The target was a bacterial cupin domain protein.

Target sequence: MSASGKIQSCRARSVAFLMLVATSIAVAASPGDQLRLDPKDIAALSKGNAGAGTSGVAGIQTTILFGDPAAPGPYTIALRVPAHTTIAAHTHRDNRSAVVVSGTWWFGYGSVNTKDKLKALAPGSFYTEPGDQAHFARTEDQPAVVYITGVGPTDTHYLDASADPRRP

Starting nanobody, numbered sequentially along its chain: QVKLQESGGGLVQPGESLTLSCAVSVRSFSTYWMGWYRQAPGKQREMVASIFTDGRTIYLDSVKGRFTVSRDNTKNTVKLQMNSLKPEDTAIYYCNAQLEPGYTVEDYWGQGTQVTVSS

The two are predicted to dock like this:
Amino acid sequence: MSASGKIQSCRARSVAFLMLVATSIAVAASPGDQLRLDPKDIAALSKGNAGAGTSGVAGIQTTILFGDPAAPGPYTIALRVPAHTTIAAHTHRDNRSAVVVSGTWWFGYGSVNTKDKLKALAPGSFYTEPGDQAHFARTEDQPAVVYITGVGPTDTHYLDASADPRRP
Amino acid sequence: QVKLQESGGGLVQPGESLTLSCAVSVRSFSTYWMGWYRQAPGKQREMVASIFTDGRTIYLDSVKGRFTVSRDNTKNTVKLQMNSLKPEDTAIYYCNAQLEPGYTVEDYWGQGTQVTVSS
């Protein structure tokens, strides 16, 4: 139901202008579509830094590989996380699973992002994010890429509200 | 304008119970995620319990089984039932309301109510 990437309305009147209206956010593919994307294909897809089910941390790039995270149905997103990134403890509404594609992904479960609860996940690693269960992550000297799959609509709720980077 | 007012704090003995209440002044209360947070002296504020618009709840591990969060969308209230209180539960408890419009989060806080569990 939510407005997906929509422009807020304005009460200005009597401004007659024609713009080639744009563009909705490009979704890579619908659940019924056949897809075979190699790394070059994925690199060419539109990148965002925010959206349903994302952390909101500056510098993380999100690509939708499949589906729509804001709508009912399965989806897959790719996250490209810069080196030296910390993501505070948070939850998502849906059950999610993920694969580490490149780099070292330090991933942990719990209410506070602490170093002793992180496990280093190398490329090829698999992990889960059960719904409403807190988890957190960081990168060290290497950036990381992870693919995350879930069933939308997804969301993000930070346990420490002051750590939510989406706050203005 | 969203306004939140907590009540029900006080001084209690270990093992006793308290009920915190939060009255929320807003037109669309049912669309807000509601939560209880606490902050003890010298510590960071931490989530104690959250209740989502569809009734799902999450809890801080150390309070699971002892605390219960609930909401009444007809009275615009959120309650935290705190049973089997321990000295480590001593803190200022804050009511929080969150709305996730688009790609941002808007949140609002009450003034807090003190809960003190004597040792």

Everything said here about structure and binding comes from computational prediction, not from measurement.

The first mutant combined tryptophan 33 to tyrosine with valine 105 to methionine, and our model suggested that the pair severely hindered recognition of the target. In the parent, meaning the best design so far, Trp33 in CDR1 lay against the target's Asp155, Thr156 and His157, while Val105 in CDR3 rested on the target's Arg166. The mutant could not be placed reliably on the target. A smaller ring or a longer, more flexible side chain might each have spoiled the fit, but their effects could not be separated.

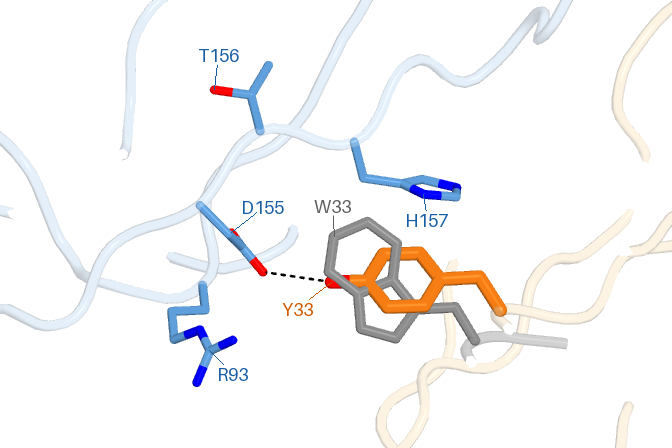
Tryptophan 33 to tyrosine beside target Arg93, Asp155, Thr156 and His157, with the old side chain gray, the new one orange and target residues blue. In every panel, a dashed line is a polar contact in that particular model; some don't hold up in repeat predictions, and the text doesn't count them.

Changing tyrosine 103 to serine in CDR3 rendered the binder more potent in the prediction. The tyrosine had leaned on the target's Gly51, whereas the serine only grazed the target's Ala50 and Arg166. Such faint contacts did not explain the gain, although removing a bulky ring may have let the loop settle more comfortably. This mutant became the parent.

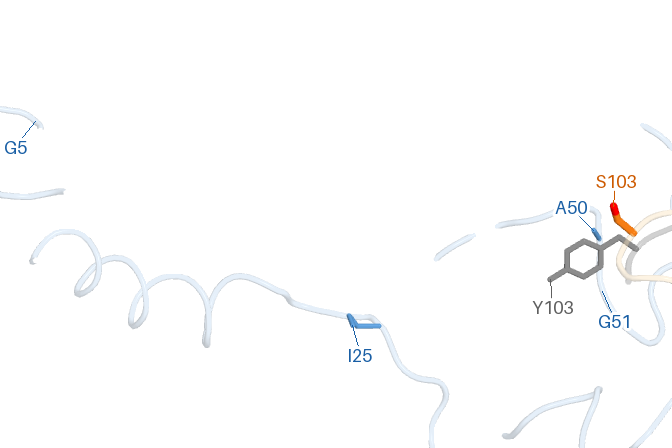
Tyrosine 103 to serine, with target Gly5, Ile25, Ala50 and Gly51.

In the mutant carrying isoleucine 58 to valine, predicted binding was greatly diminished. Ile58, in CDR2, had sat against the target's Asp132, and with valine no dependable binding arrangement emerged. Valine keeps the branching and nonpolar character of isoleucine but is one carbon shorter, so reach may have mattered here.

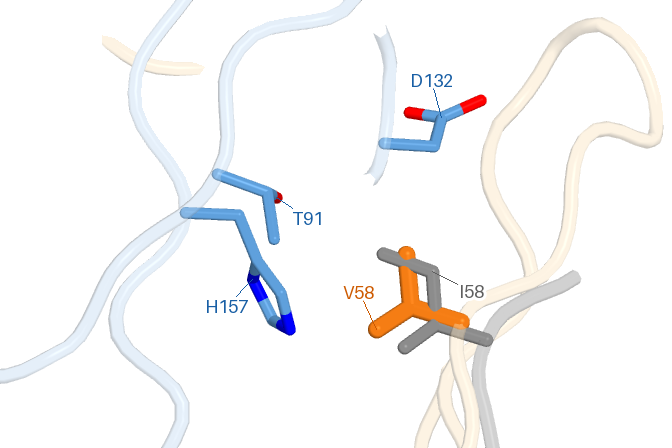
Isoleucine 58 to valine, with target Thr91, Asp132 and His157.

Versus the parent, the serine 50 to asparagine mutant was probably about as good a binder. Ser50, in CDR2, had formed a hydrogen bond with the target's His157. Asparagine kept that bond and also pressed against the histidine. There was evidently room for a somewhat larger polar group, but the added contact brought no clear benefit, and the parent was retained.

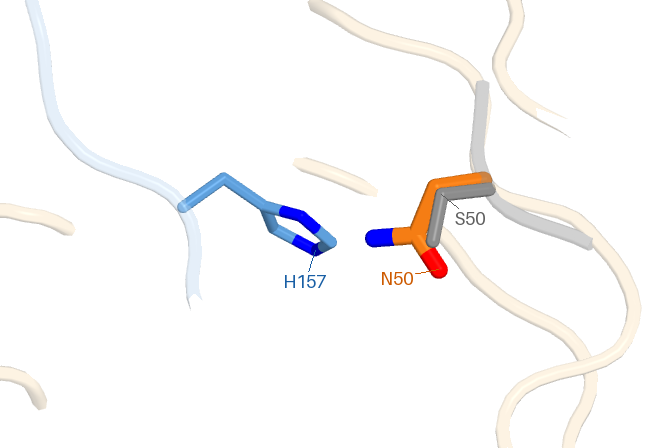
Serine 50 to asparagine, with target His157.

With arginine 56 to lysine and isoleucine 58 to arginine together, affinity was estimated to be far below the parent's. The binder's Arg56, in CDR2, had lain against the target's Arg93 and Asp132 and formed salt bridges with Asp132 and Asp155. The mutant had no trustworthy placement. Lysine keeps the charge but lacks arginine's broad, flat guanidinium group, which suits bridging carboxylates. Arginine at 58 also replaced a compact nonpolar contact with a long charged chain, so either substitution could have been responsible.

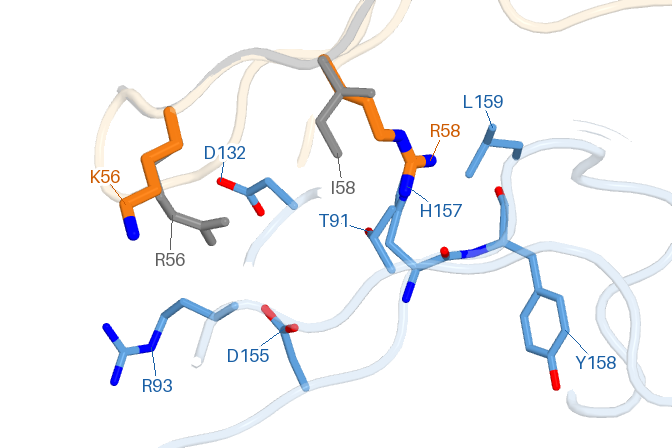
Arginine 56 to lysine and isoleucine 58 to arginine, overlaid on the parent's pose near target Arg93, Asp132, Asp155 and His157.

On changing tryptophan 33 to isoleucine, engagement with the target likely faded sharply. The indole ring had covered the target's stretch from Asp155 to His157, and without it the model found no convincing complex. Isoleucine is hydrophobic too, so the position seemed to need a broad, flat surface as well as nonpolar character.

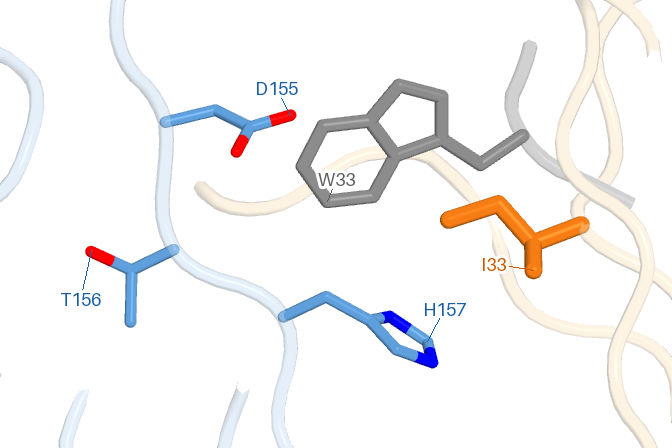
Tryptophan 33 to isoleucine, with target Asp155, Thr156 and His157.

Our model suggested that aspartate 107 to proline, in CDR3, strongly hindered recognition. The aspartate had formed a salt bridge with the target's Arg167, whereas the mutant's position on the target was uncertain. Proline has no polar side chain, lacks a backbone amide hydrogen and restricts the chain's shape. The damage could therefore have come from distorting the loop, and it did not show that the charge itself was needed.

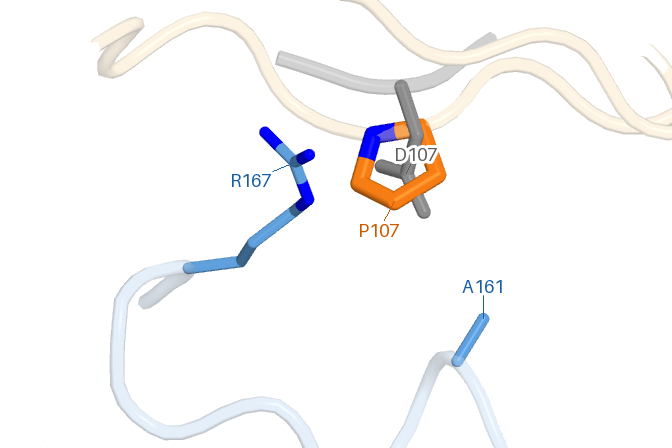
Aspartate 107 to proline, with target Ala161 and Arg167.

Pairing isoleucine 58 to aspartate with glutamate 100 to arginine rendered the binder much less potent in the model. In the parent, Glu100 in CDR3 lay against the target's Arg166, formed a salt bridge with it and hydrogen bonded to the backbone of the target's Thr156. No credible complex was obtained for the mutant. In the parent's arrangement, Asp58 would have faced the target's Asp132 and Arg100 the target's Arg166. Repulsion between like charges was plausible at both sites, though neither substitution was tested alone.

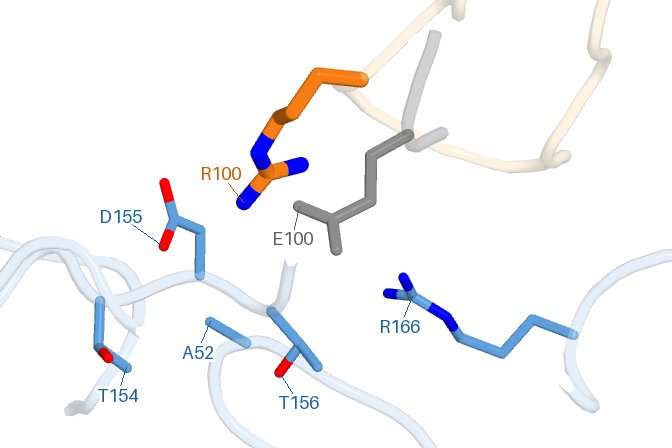
Glutamate 100 to arginine, overlaid on the parent's pose near target Asp155, Thr156 and Arg166.

The next mutant carried arginine 56 to leucine and aspartate 107 to asparagine, and its predicted binding was greatly diminished. Both substitutions removed a charge. Leucine could not replace the salt bridges to the target's Asp132 and Asp155, nor asparagine the one to its Arg167. The mutant had no reliable placement, and the loss could not be assigned to either position alone.

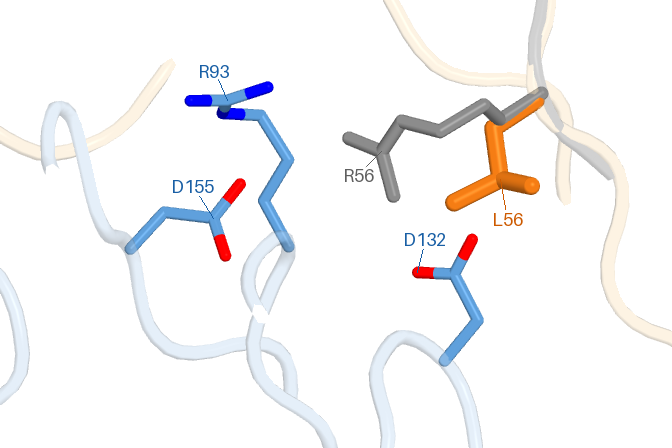
Arginine 56 to leucine, overlaid on the parent's pose near target Arg93, Asp132 and Asp155.

Compared with the parent, the serine 50 to glycine mutant was probably a far weaker binder. Glycine removed the hydroxyl that had bonded to the target's His157, and the model no longer settled on a binding arrangement. Since asparagine had been tolerated, the position appeared to need a side chain able to meet the histidine. Glycine may also have made the backbone too flexible.

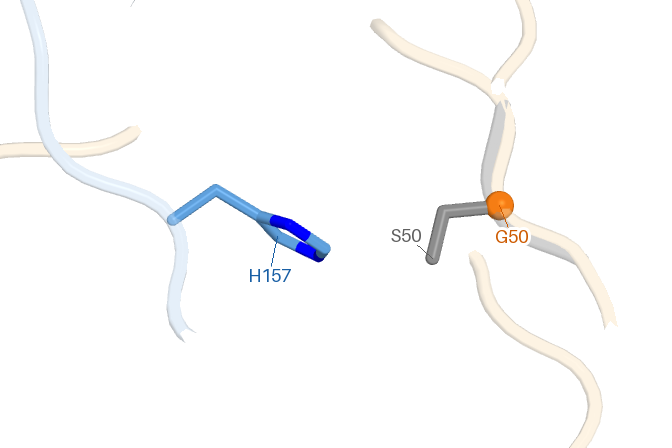
Serine 50 to glycine, overlaid on the parent's pose near target His157.

For phenylalanine 52 to tryptophan, in CDR2, affinity was estimated to be much lower than the parent's. Phe52 had rested against the target's His157, which the binder's Trp33 and Ser50 also touched. The mutant gave no dependable complex. Although it remained aromatic, the larger ring may not have fitted into this closely shared space.

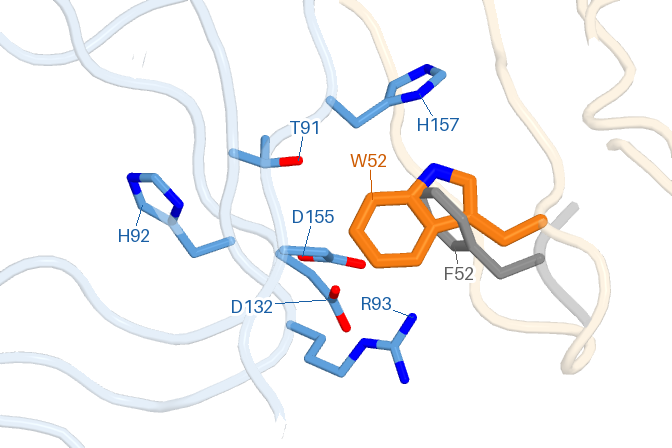
Phenylalanine 52 to tryptophan, with target Thr91, His92, Arg93, Asp132, Asp155 and His157.

With valine 105 to threonine, engagement likely fell away steeply. The parent's Val105 lay against the target's Asp164 and Arg166, and its backbone hydrogen bonded to the backbone of Arg166. The mutant could not be positioned with any certainty. Threonine has nearly the same shape but trades a methyl for a hydroxyl, which is costly to shield from water without a partner. Together with the earlier methionine mutant, this was consistent with a preference for a compact nonpolar residue.

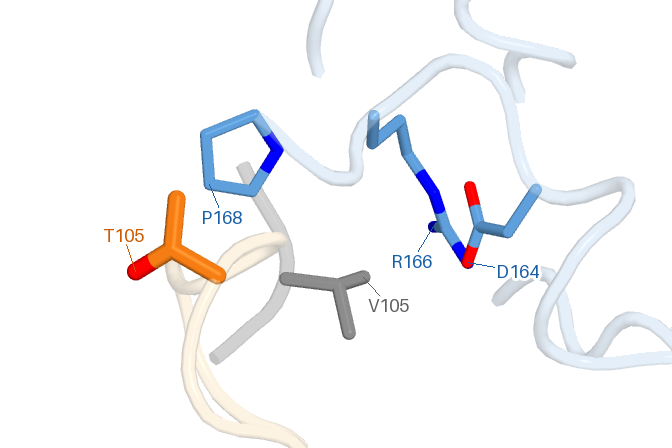
Valine 105 to threonine, with target Asp164, Arg166 and Pro168.

Serine 50 to asparagine was then combined with aspartate 107 to glutamine, and our model suggested that the pair enhanced recognition. Asn50 rested against the target's His157, although the hydrogen bond was not seen this time. Gln107 gave up the salt bridge but lay against the target's Ala161 and Arg167 and hydrogen bonded to the backbone of Ala161. The binder's Val105 also gained contact with Arg167.

Because Asn50 alone had made little difference to the same parent, the gain probably came from glutamine, possibly in cooperation with it. The longer, neutral side chain seemed to reach a backbone partner that aspartate had not, and a negative charge at 107 proved dispensable in the model. Both substitutions were carried forward.

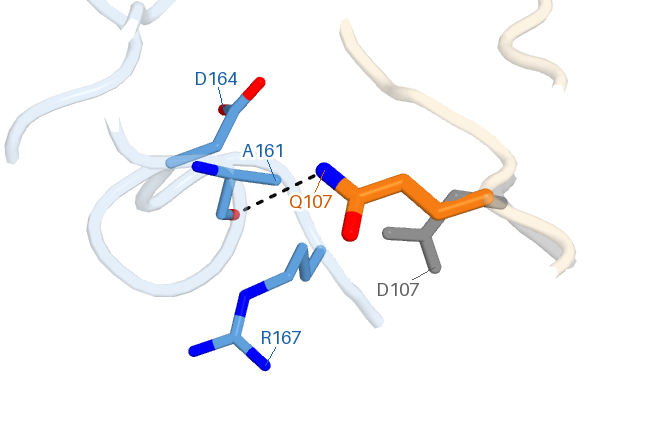
Aspartate 107 to glutamine, with target Ala161, Asp164 and Arg167.

Tried on this new parent, tryptophan 33 to isoleucine rendered the binder far less potent in the prediction. Trp33 had still been covering the target's Asp155, Thr156 and His157, and its replacement again left no convincing complex. The improvement elsewhere apparently could not compensate for losing the large ring.

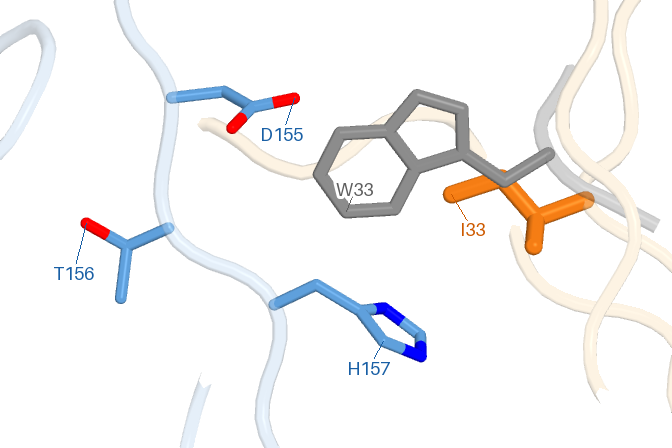
Tryptophan 33 to isoleucine in the updated parent, with target Asp155, Thr156 and His157.

In the mutant with glutamate 106 to tyrosine, predicted binding was severely diminished. Glu106, in CDR3, had made no consistent contact with the target, yet the mutant could not be placed reliably. Direct contacts therefore offered no explanation. The position lay between the binder's Val105 and Gln107, so a bulky ring or the loss of charge may have disturbed how those neighbors were presented.

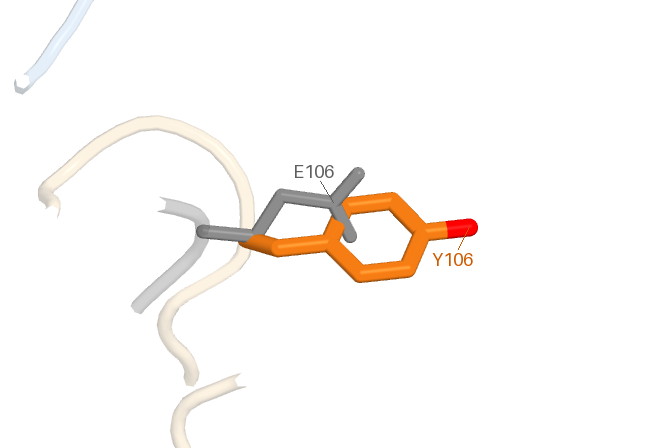
Glutamate 106 to tyrosine, overlaid on the parent's pose, with no target residue near enough to draw.

Versus the parent, the proline 101 to glutamate mutant was probably the stronger binder. Neither residue at this CDR3 position touched the target consistently. Elsewhere, the binder's Glu100 lost its close packing against the target's Arg166 while keeping the salt bridge, and Val105 lost contact with the target's Arg167. These changes did not account for the gain. A freer backbone, or extra negative charge on a loop facing arginines, might have helped. The substitution was kept.

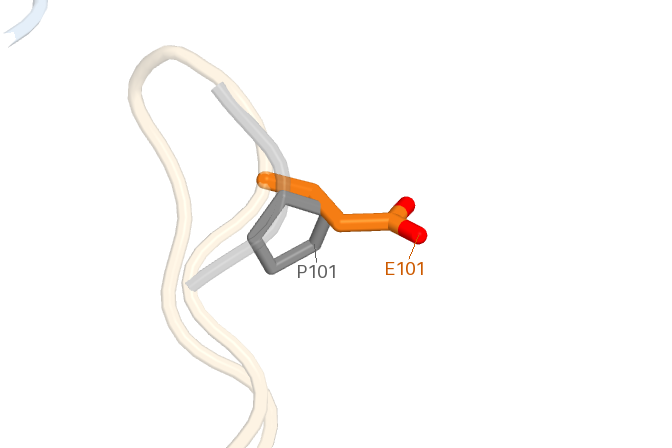
Proline 101 to glutamate, with no target residue near enough to draw.

That mutant was the best design overall, with a confidently modelled interface and predicted binding far better than that of the starting nanobody. It carried serine 50 to asparagine, proline 101 to glutamate, tyrosine 103 to serine and aspartate 107 to glutamine. In its structure, Asn50 both touched and hydrogen bonded to the target's His157.

Its sequence was: QVKLQESGGGLVQPGESLTLSCAVSVRSFSTYWMGWYRQAPGKQREMVANIFTDGRTIYLDSVKGRFTVSRDNTKNTVKLQMNSLKPEDTAIYYCNAQLEEGSTVEQYWGQGTQVTVSS

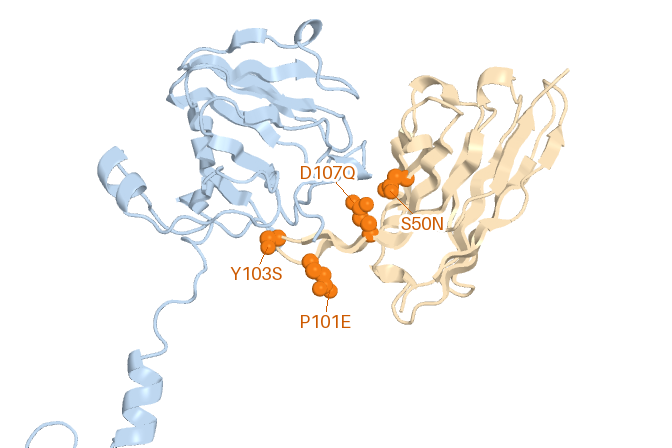
The whole final complex, with the target pale blue, the binder pale orange and side chains that differ from the start as orange spheres.

Taken together, the predictions favored a binder fitted closely to a site made mostly of loops. Around the target's Asp155 to His157, they favored the broad ring of Trp33, the smaller ring of Phe52, and serine or asparagine at 50. The target's Asp132 was met by Ile58 and by Arg56, which also paired with Asp155. The target's Arg166 was met by the negative charge of Glu100 and by the compact, nonpolar Val105 with its backbone hydrogen bond. At 107, glutamine reaching the backbone of the target's Ala161 appeared preferable to aspartate. The binder's framework completed the interface, with Tyr37 and Trp109 against Ala161 and Met47 against Leu159, though these were never varied.

Away from the main contacts, the predictions favored serine at 103 and glutamate at 101. They argued against isoleucine at 33, glycine at 50, a larger ring at 52, a shorter chain at 58, a hydroxyl at 105, tyrosine at 106 and proline at 107. Replacing Arg56 or setting like charges opposite each other also looked unfavorable, although that evidence came only from paired substitutions.